Tuning a nanobody against a BED-type domain-containing protein

The nanobody covers a patch of its target, a BED-type domain-containing protein, where aromatic and leucine side chains cluster around the start of a helix, beside a polar strand and an acidic C-terminal loop.

Target sequence: MPSMTTSKVSRWDQHGREHTVHVSKSGVQRTLRCATCGWQKKAQFLPWLKAEEHLAEEHQATVDPTDS

Starting nanobody: QVQLQESGGGLVQPGGSLRLSCAASGFTSSIDEMYWVRQAPGEGREWVSVIEWGSGSTYYADSVKGRFTIARDNVKNTLYLLMDSLKSDDTAVYYCAASVIDRRRNNGYQHWGQGTQVTVSS

This is the structural model for those sequences.
């Protein structure tokens, strides 16, 4: 079994609600899973971009209040 | 925060070569992956090459395999893209991108450089 590495991308919507995409790395494969809606996607590359796009498009979650 | 600065773009004839550079600074220990991504006029961004920052493993899009080489200098925290046998289809703005994990918050970010123009024209 290849080693699993997990991380996340969290962004907040206009109502201050946090939405999170979990990113699991196994070898060259990246699996993305949205904790809000259960969306999943397998990606080889640019998982952070794909996570950000999902959060923006499906949950209008584009804000990171710690970014500045 | 990670900062990325590309350089090395320019005008080159078909069959020519260029070397792009991307200097990474700031909290570079938080970098997970580094990319070269290109965007041709009127098109979306296209992934070109990737290096996993920890392992050093490299990957290439099929359109550039055998012609482009990604390399890194760990001491200078600099990423390179060596481009050989350039074709007009390679004309694009080339971006350096970093996938970053903020370890305090366990939150990921995609950082982009400003881009450097590569034009392949006779």
């Amino acid at each position: 079994m290849p080693s699993m590495t997990t991380s996340k991308v969290s962004r907040w919507d206009q109502h201050g609600r946090e939405h999170t995409v979990h990113v699991s790395k196994s070898g060259v494969q990246r699996t993305l899973r949205c904790a809000t809606c259960g969306w999943q996607k397998k990606a080889q590359f640019l998982p952070w971009l794909k996570a950000e796009e999902h959060l923006a498009e499906e949950h209008q979650a584009t804000v990171d209040p710690t970014d500045s | 925060q990670v900062q990325l600065q590309e350089s090395g773009g320019g005008l080159v004839q078909p069959g020519g070569s260029l070397r792009l550079s991307c200097a990474a600074s700031g909290f570079t220990s938080s970098i997970d992956e580094m990319y070269w991504v290109r965007q041709a006029p009127g098109e979306g961004r296209e992934w070109v090459s990737v290096i996993e920052w920890g392992s050093g493993s490299t990957y290439y899009a099929d359109s550039v395999k055998g012609r482009f080489t990604i390399a890194r200098d760990n001491v200078k925290n600099t990423l390179y893209l060596l481009m050989d046998s350039l074709k007009s289809d390679d004309t694009a703005v080339y971006y350096c991108a970093a996938s970053v994990i903020d370890r305090r918050r366990n939150n990921g970010y995609q950082h982009w450089g400003q881009g450097t123009q590569v034009t392949v024209s006779s």

Numbering is sequential along each chain, not by an antibody scheme. Initially, binder Y35, V37, W47, V50 and Y59 surround target F45 and L46, while CDR3 covers target W48 and reaches the strand and loop. All structures and outcomes here are computed, with nothing measured in a lab. Each mutant is built on and compared with the parent sequence, meaning the best design so far.

1. S99→D and Q110→I change CDR3 residues that both rest against target W48. The predicted effect on affinity is beneficial, and both edits are kept. Each still touches W48, and I110 adds target L49 and E52, although some CDR1 contacts disappear. The wider packing may help, but neither edit is tested alone here.

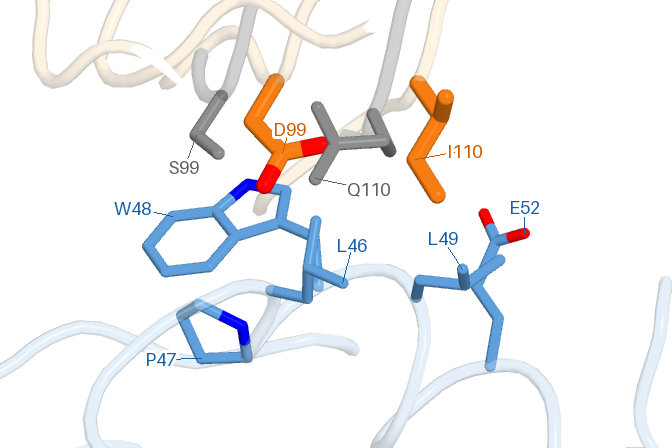
Q110→I and S99→D near target W48, L49 and E52, with old side chains gray, new ones orange and target residues blue. Only one of the repeated predictions is pictured each time, with dashes for its possible hydrogen bonds; the discussion ignores those that don't recur across predictions.

2. Y109→L replaces a CDR3 tyrosine that lies against target D64 and hydrogen-bonds to it. The substitution is predicted to reduce affinity sharply and is dropped. No reliable binding pose emerges. Leucine has neither the ring nor the hydroxyl, which probably suit this acidic loop.

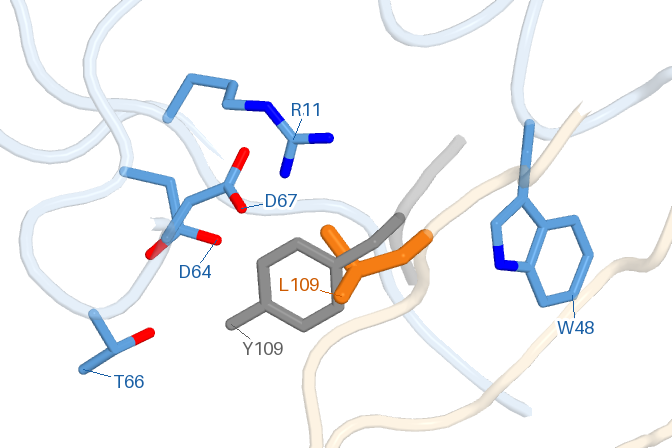
Y109→L beside target R11, D64 and D67.

3. D32→E lengthens a CDR1 residue that grazes target R30 and W48, while I110→T shrinks the side chain against target W48, L49 and E52. This mutant is expected to engage less strongly than the parent sequence, which stays. E32 finds no steady partner, T110 hydrogen-bonds to the target L49 backbone, and binder Y109 loses its bond to target D64. Threonine may be too short to cover the helix.

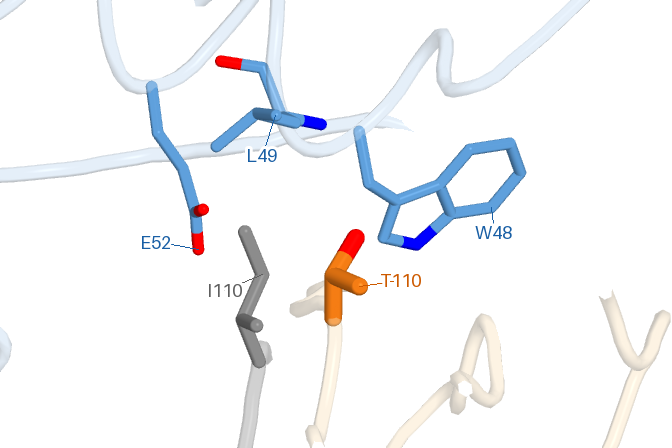
I110→T beside target W48, L49 and E52.

4. Binder E52→Y replaces CDR2's salt-bridge partner for target R30, and N106→D alters a CDR3 residue brushing target K8. The modelled interface becomes much weaker, so neither is kept. The pose is too uncertain to read, though losing the charge pair is a plausible cost.

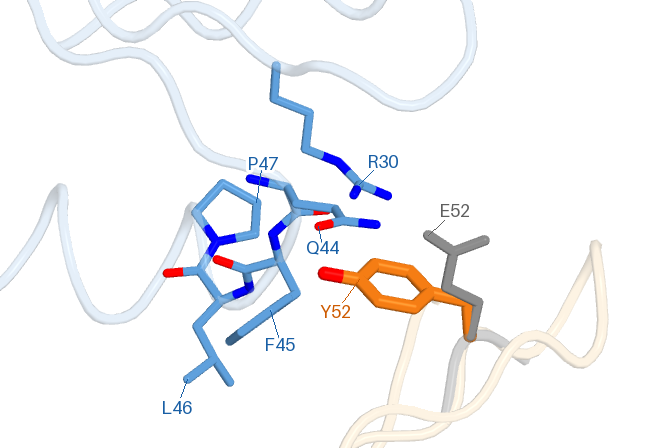
Binder E52→Y, overlaid on the parent sequence's pose, near target R30 and F45.

5. D99→F and Y109→P replace CDR3 residues touching target W48 and D64, respectively. The predicted interaction is greatly weakened, and the mutant is discarded. It has no dependable pose. Proline removes the tyrosine's hydrogen bond and could distort the loop, but phenylalanine may contribute too.

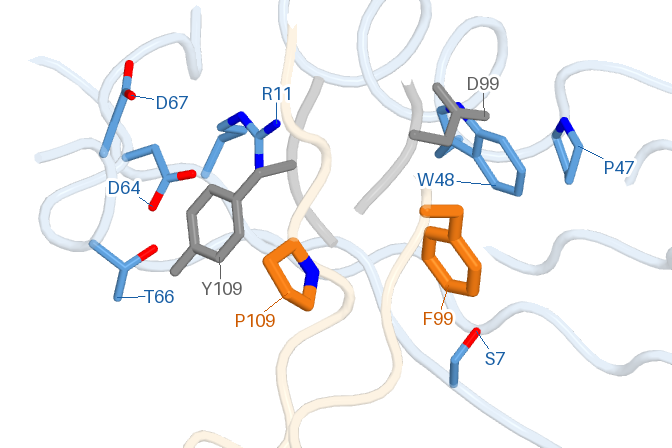
Y109→P and D99→F near target R11, W48 and D64.

6. V100→R and I101→Y edit CDR3 neighbours that meet target W48, the first through a backbone hydrogen bond and the second through packing. The expected effect on affinity is favorable, and both join the parent sequence. R100 only skims W48, but Y101 spans target S7 and W48, and binder N106 gains a backbone hydrogen bond to target K8. The larger ring may tie the helix and strand contacts together.

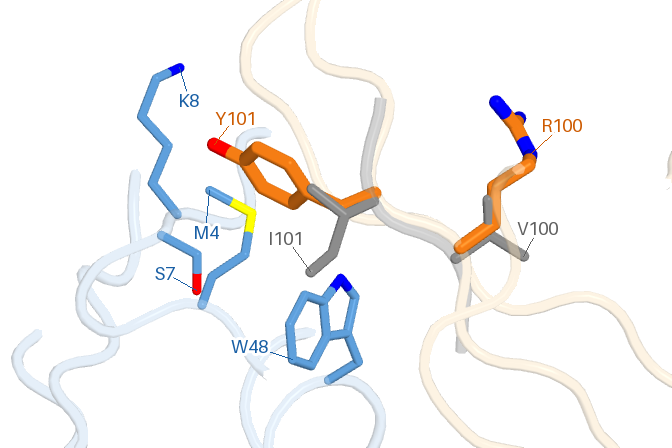
I101→Y and V100→R near target S7, K8 and W48.

7. N107→V and G108→Y alter CDR3 where it follows the target strand. N107 hydrogen-bonds to target S10, R11 and D64, and the G108 backbone to target K8 and R11. The pair greatly reduces predicted affinity and is rejected. No trustworthy pose remains. Valine cannot make asparagine's side-chain bonds, and tyrosine probably crowds the space that glycine fits.

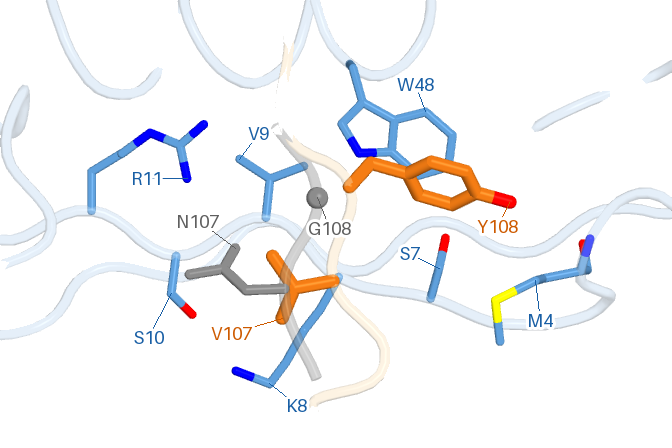
G108→Y and N107→V, overlaid on the parent sequence's pose, along target K8, S10 and R11.

8. D32→E and E33→V change CDR1, where D32 lightly touches target W48 and E33 forms a salt bridge with target R30. This mutant is predicted to engage more strongly than the parent sequence and replaces it. E32 now lies against W48, while V33 just grazes target P2. Glutamate's extra reach may help, though it found no steady contact in mutant 3, and the contacts don't explain why the salt bridge is expendable.

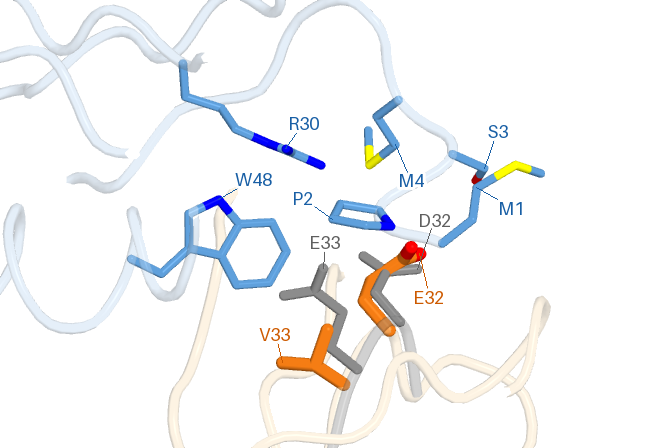
D32→E and E33→V near target P2, R30 and W48.

9. E32→N and D99→F replace acidic residues that both lean on target W48. The computed interface becomes far weaker, and the parent sequence stands. Both new side chains touch target M4. F99 also contacts target W48, while binder Y101 loses it and some hydrogen bonds to the strand vanish, suggesting that the bulky ring displaces CDR3.

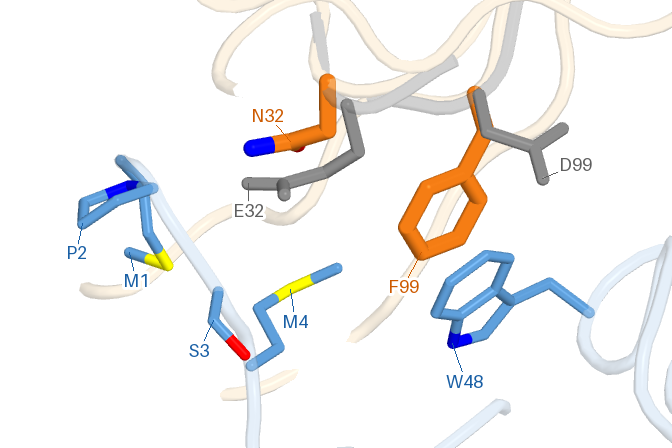
E32→N and D99→F near target M4 and W48.

10. S55→D adds a charge at a CDR2 position with no stable target contact. The predicted interaction is roughly preserved, and the edit is not adopted. Aspartate finds no partner either, so this position probably lies outside the interface.

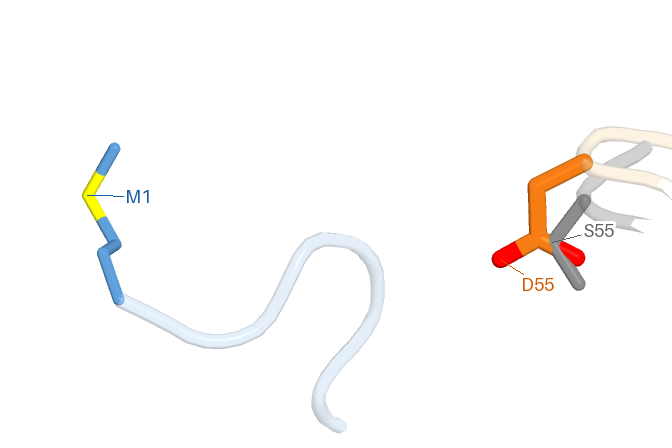
S55→D with target M1.

11. Y101→F and Y109→F remove the hydroxyls from CDR3 tyrosines. Y101 touches target M4, S7 and W48, while Y109 touches target D67 and hydrogen-bonds to target D64. The predicted effect on affinity is strongly detrimental, so the tyrosines stay. F101 keeps S7 and W48, but F109 shifts to target R11 and P65, and binder N106 and N107 lose bonds to target K8 and D64, respectively. One or both hydroxyls likely support this polar network.

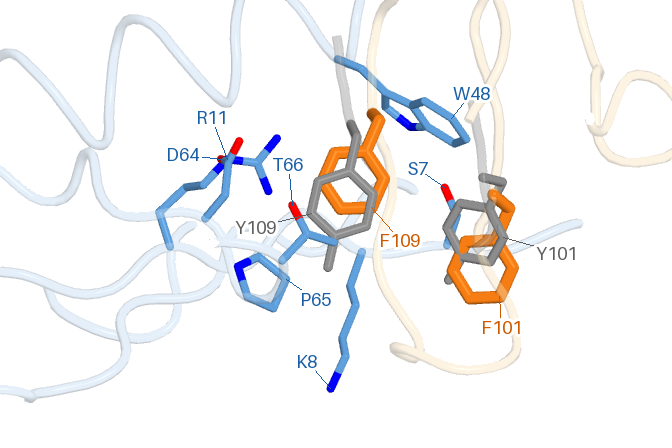
Y109→F and Y101→F near target S7, R11, W48, D64 and P65.

12. E32→I changes a CDR1 contact with target W48, and N107→Q lengthens the amide bonded to target S10, R11 and D64. The substitutions are expected to cut affinity severely and are dropped. I32 touches target M1 and W48. Q107 holds target K8 and S10 but no longer bonds to R11 or D64, so the amide's exact reach may matter.

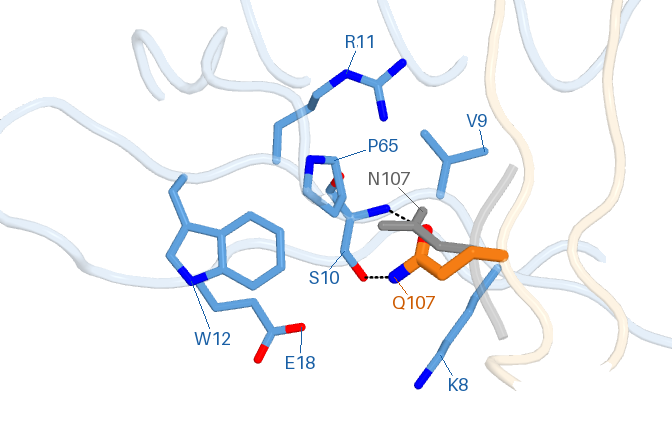
N107→Q beside target K8, S10 and R11.

13. R100→A trims a residue grazing target W48 and D67, and Y101→L replaces the ring against target M4, S7 and W48. As modelled, the mutant engages far less strongly than the parent sequence and is set aside. A100 still grazes W48, L101 touches only W48, and binder N106 loses its bond to target K8. Like the original isoleucine, leucine seems unable to reach the strand.

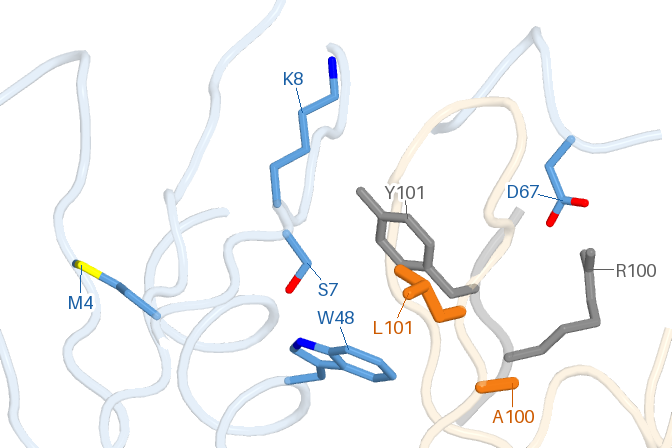
Y101→L and R100→A near target S7, K8 and W48.

14. R100→V reverts that same lightly engaged arginine, and R105→Y replaces a CDR3 arginine that contacts and hydrogen-bonds to target T66. The interface is predicted to become weaker, so both arginines remain. V100 skims target W48, and Y105 touches T66 without the bond. That loss, or less positive charge near the acidic loop, could be responsible.

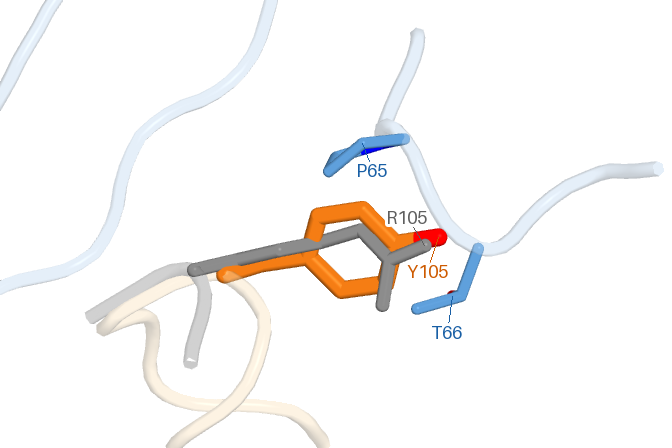
R105→Y beside target P65 and T66.

15. I110→Q restores the starting residue where isoleucine sits against target W48, L49 and E52. The computed interaction is strengthened, and the edit is kept. Q110 touches W48 and L49, hydrogen-bonds to the L49 backbone and uses its own backbone to bond to target E52. Binder Y35 also regains its bond to target L46. Glutamine apparently combines isoleucine's reach with threonine's polarity. This hints that S99→D drove the gain in mutant 1, although the surrounding sequence has since changed.

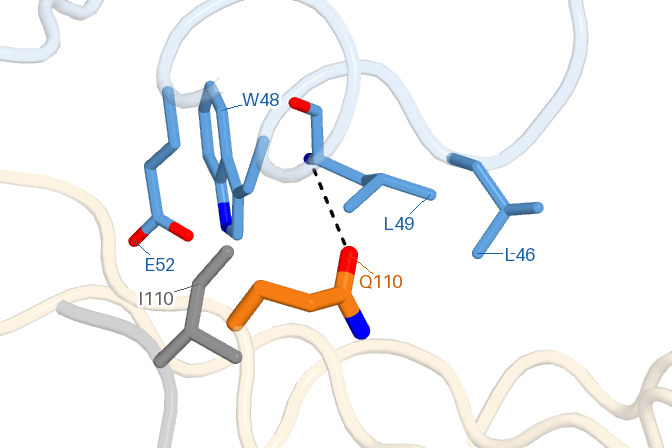
I110→Q beside target L46, W48, L49 and E52.

16. D99→F enlarges a residue against target W48, and Q110→M replaces the glutamine bonded to target L49 and E52. The expected effect on affinity is very unfavorable, and neither is retained. F99 touches target M4 and W48, while M110 meets target W48 and E52 without hydrogen bonds. Binder Y101 loses W48 as in mutant 9, again suggesting crowding.

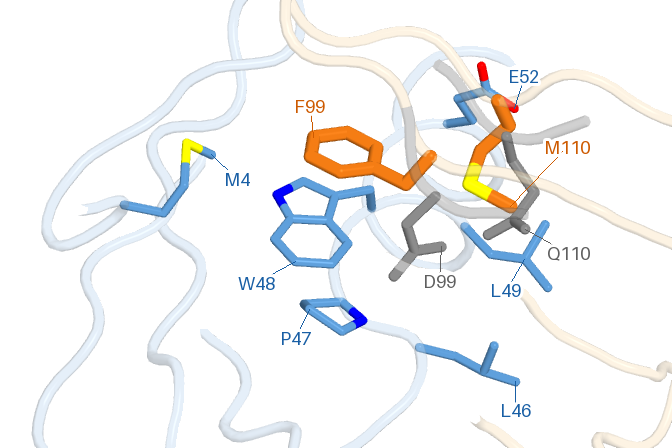
Q110→M and D99→F near target M4, W48, L49 and E52.

The best design is mutant 15, predicted to bind far better than the start. It carries D32→E, E33→V, S99→D, V100→R and I101→Y.

Final sequence: QVQLQESGGGLVQPGGSLRLSCAASGFTSSIEVMYWVRQAPGEGREWVSVIEWGSGSTYYADSVKGRFTIARDNVKNTLYLLMDSLKSDDTAVYYCAADRYDRRRNNGYQHWGQGTQVTVSS

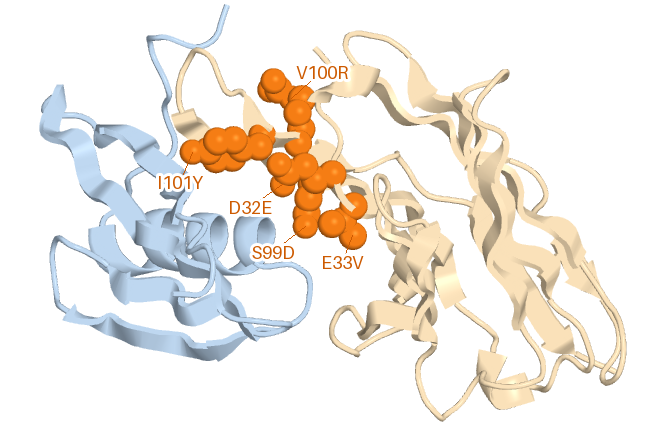
The final complex, with the target pale blue, the binder pale orange and side chains that differ from the start as orange spheres.

The predictions favor a binder that covers target F45, L46 and L49 with aromatic and hydrophobic side chains, here Y35, W47, V50, Y59 and W112. Around target W48, they favor a compact residue such as aspartate at binder position 99, a tyrosine at 101 that also reaches the strand, and a glutamine at 110 that both packs and hydrogen-bonds. Along the strand and acidic loop, they favor precise polar contacts from binder R105, N106, N107 and Y109, with glycine at 108.

The changes to avoid, though mostly tested in pairs, are phenylalanine at 99, aliphatic residues at 101, and replacements of N107, G108 or Y109. Binder E52 may also be worth keeping opposite target R30, whereas position 55 appears to matter little.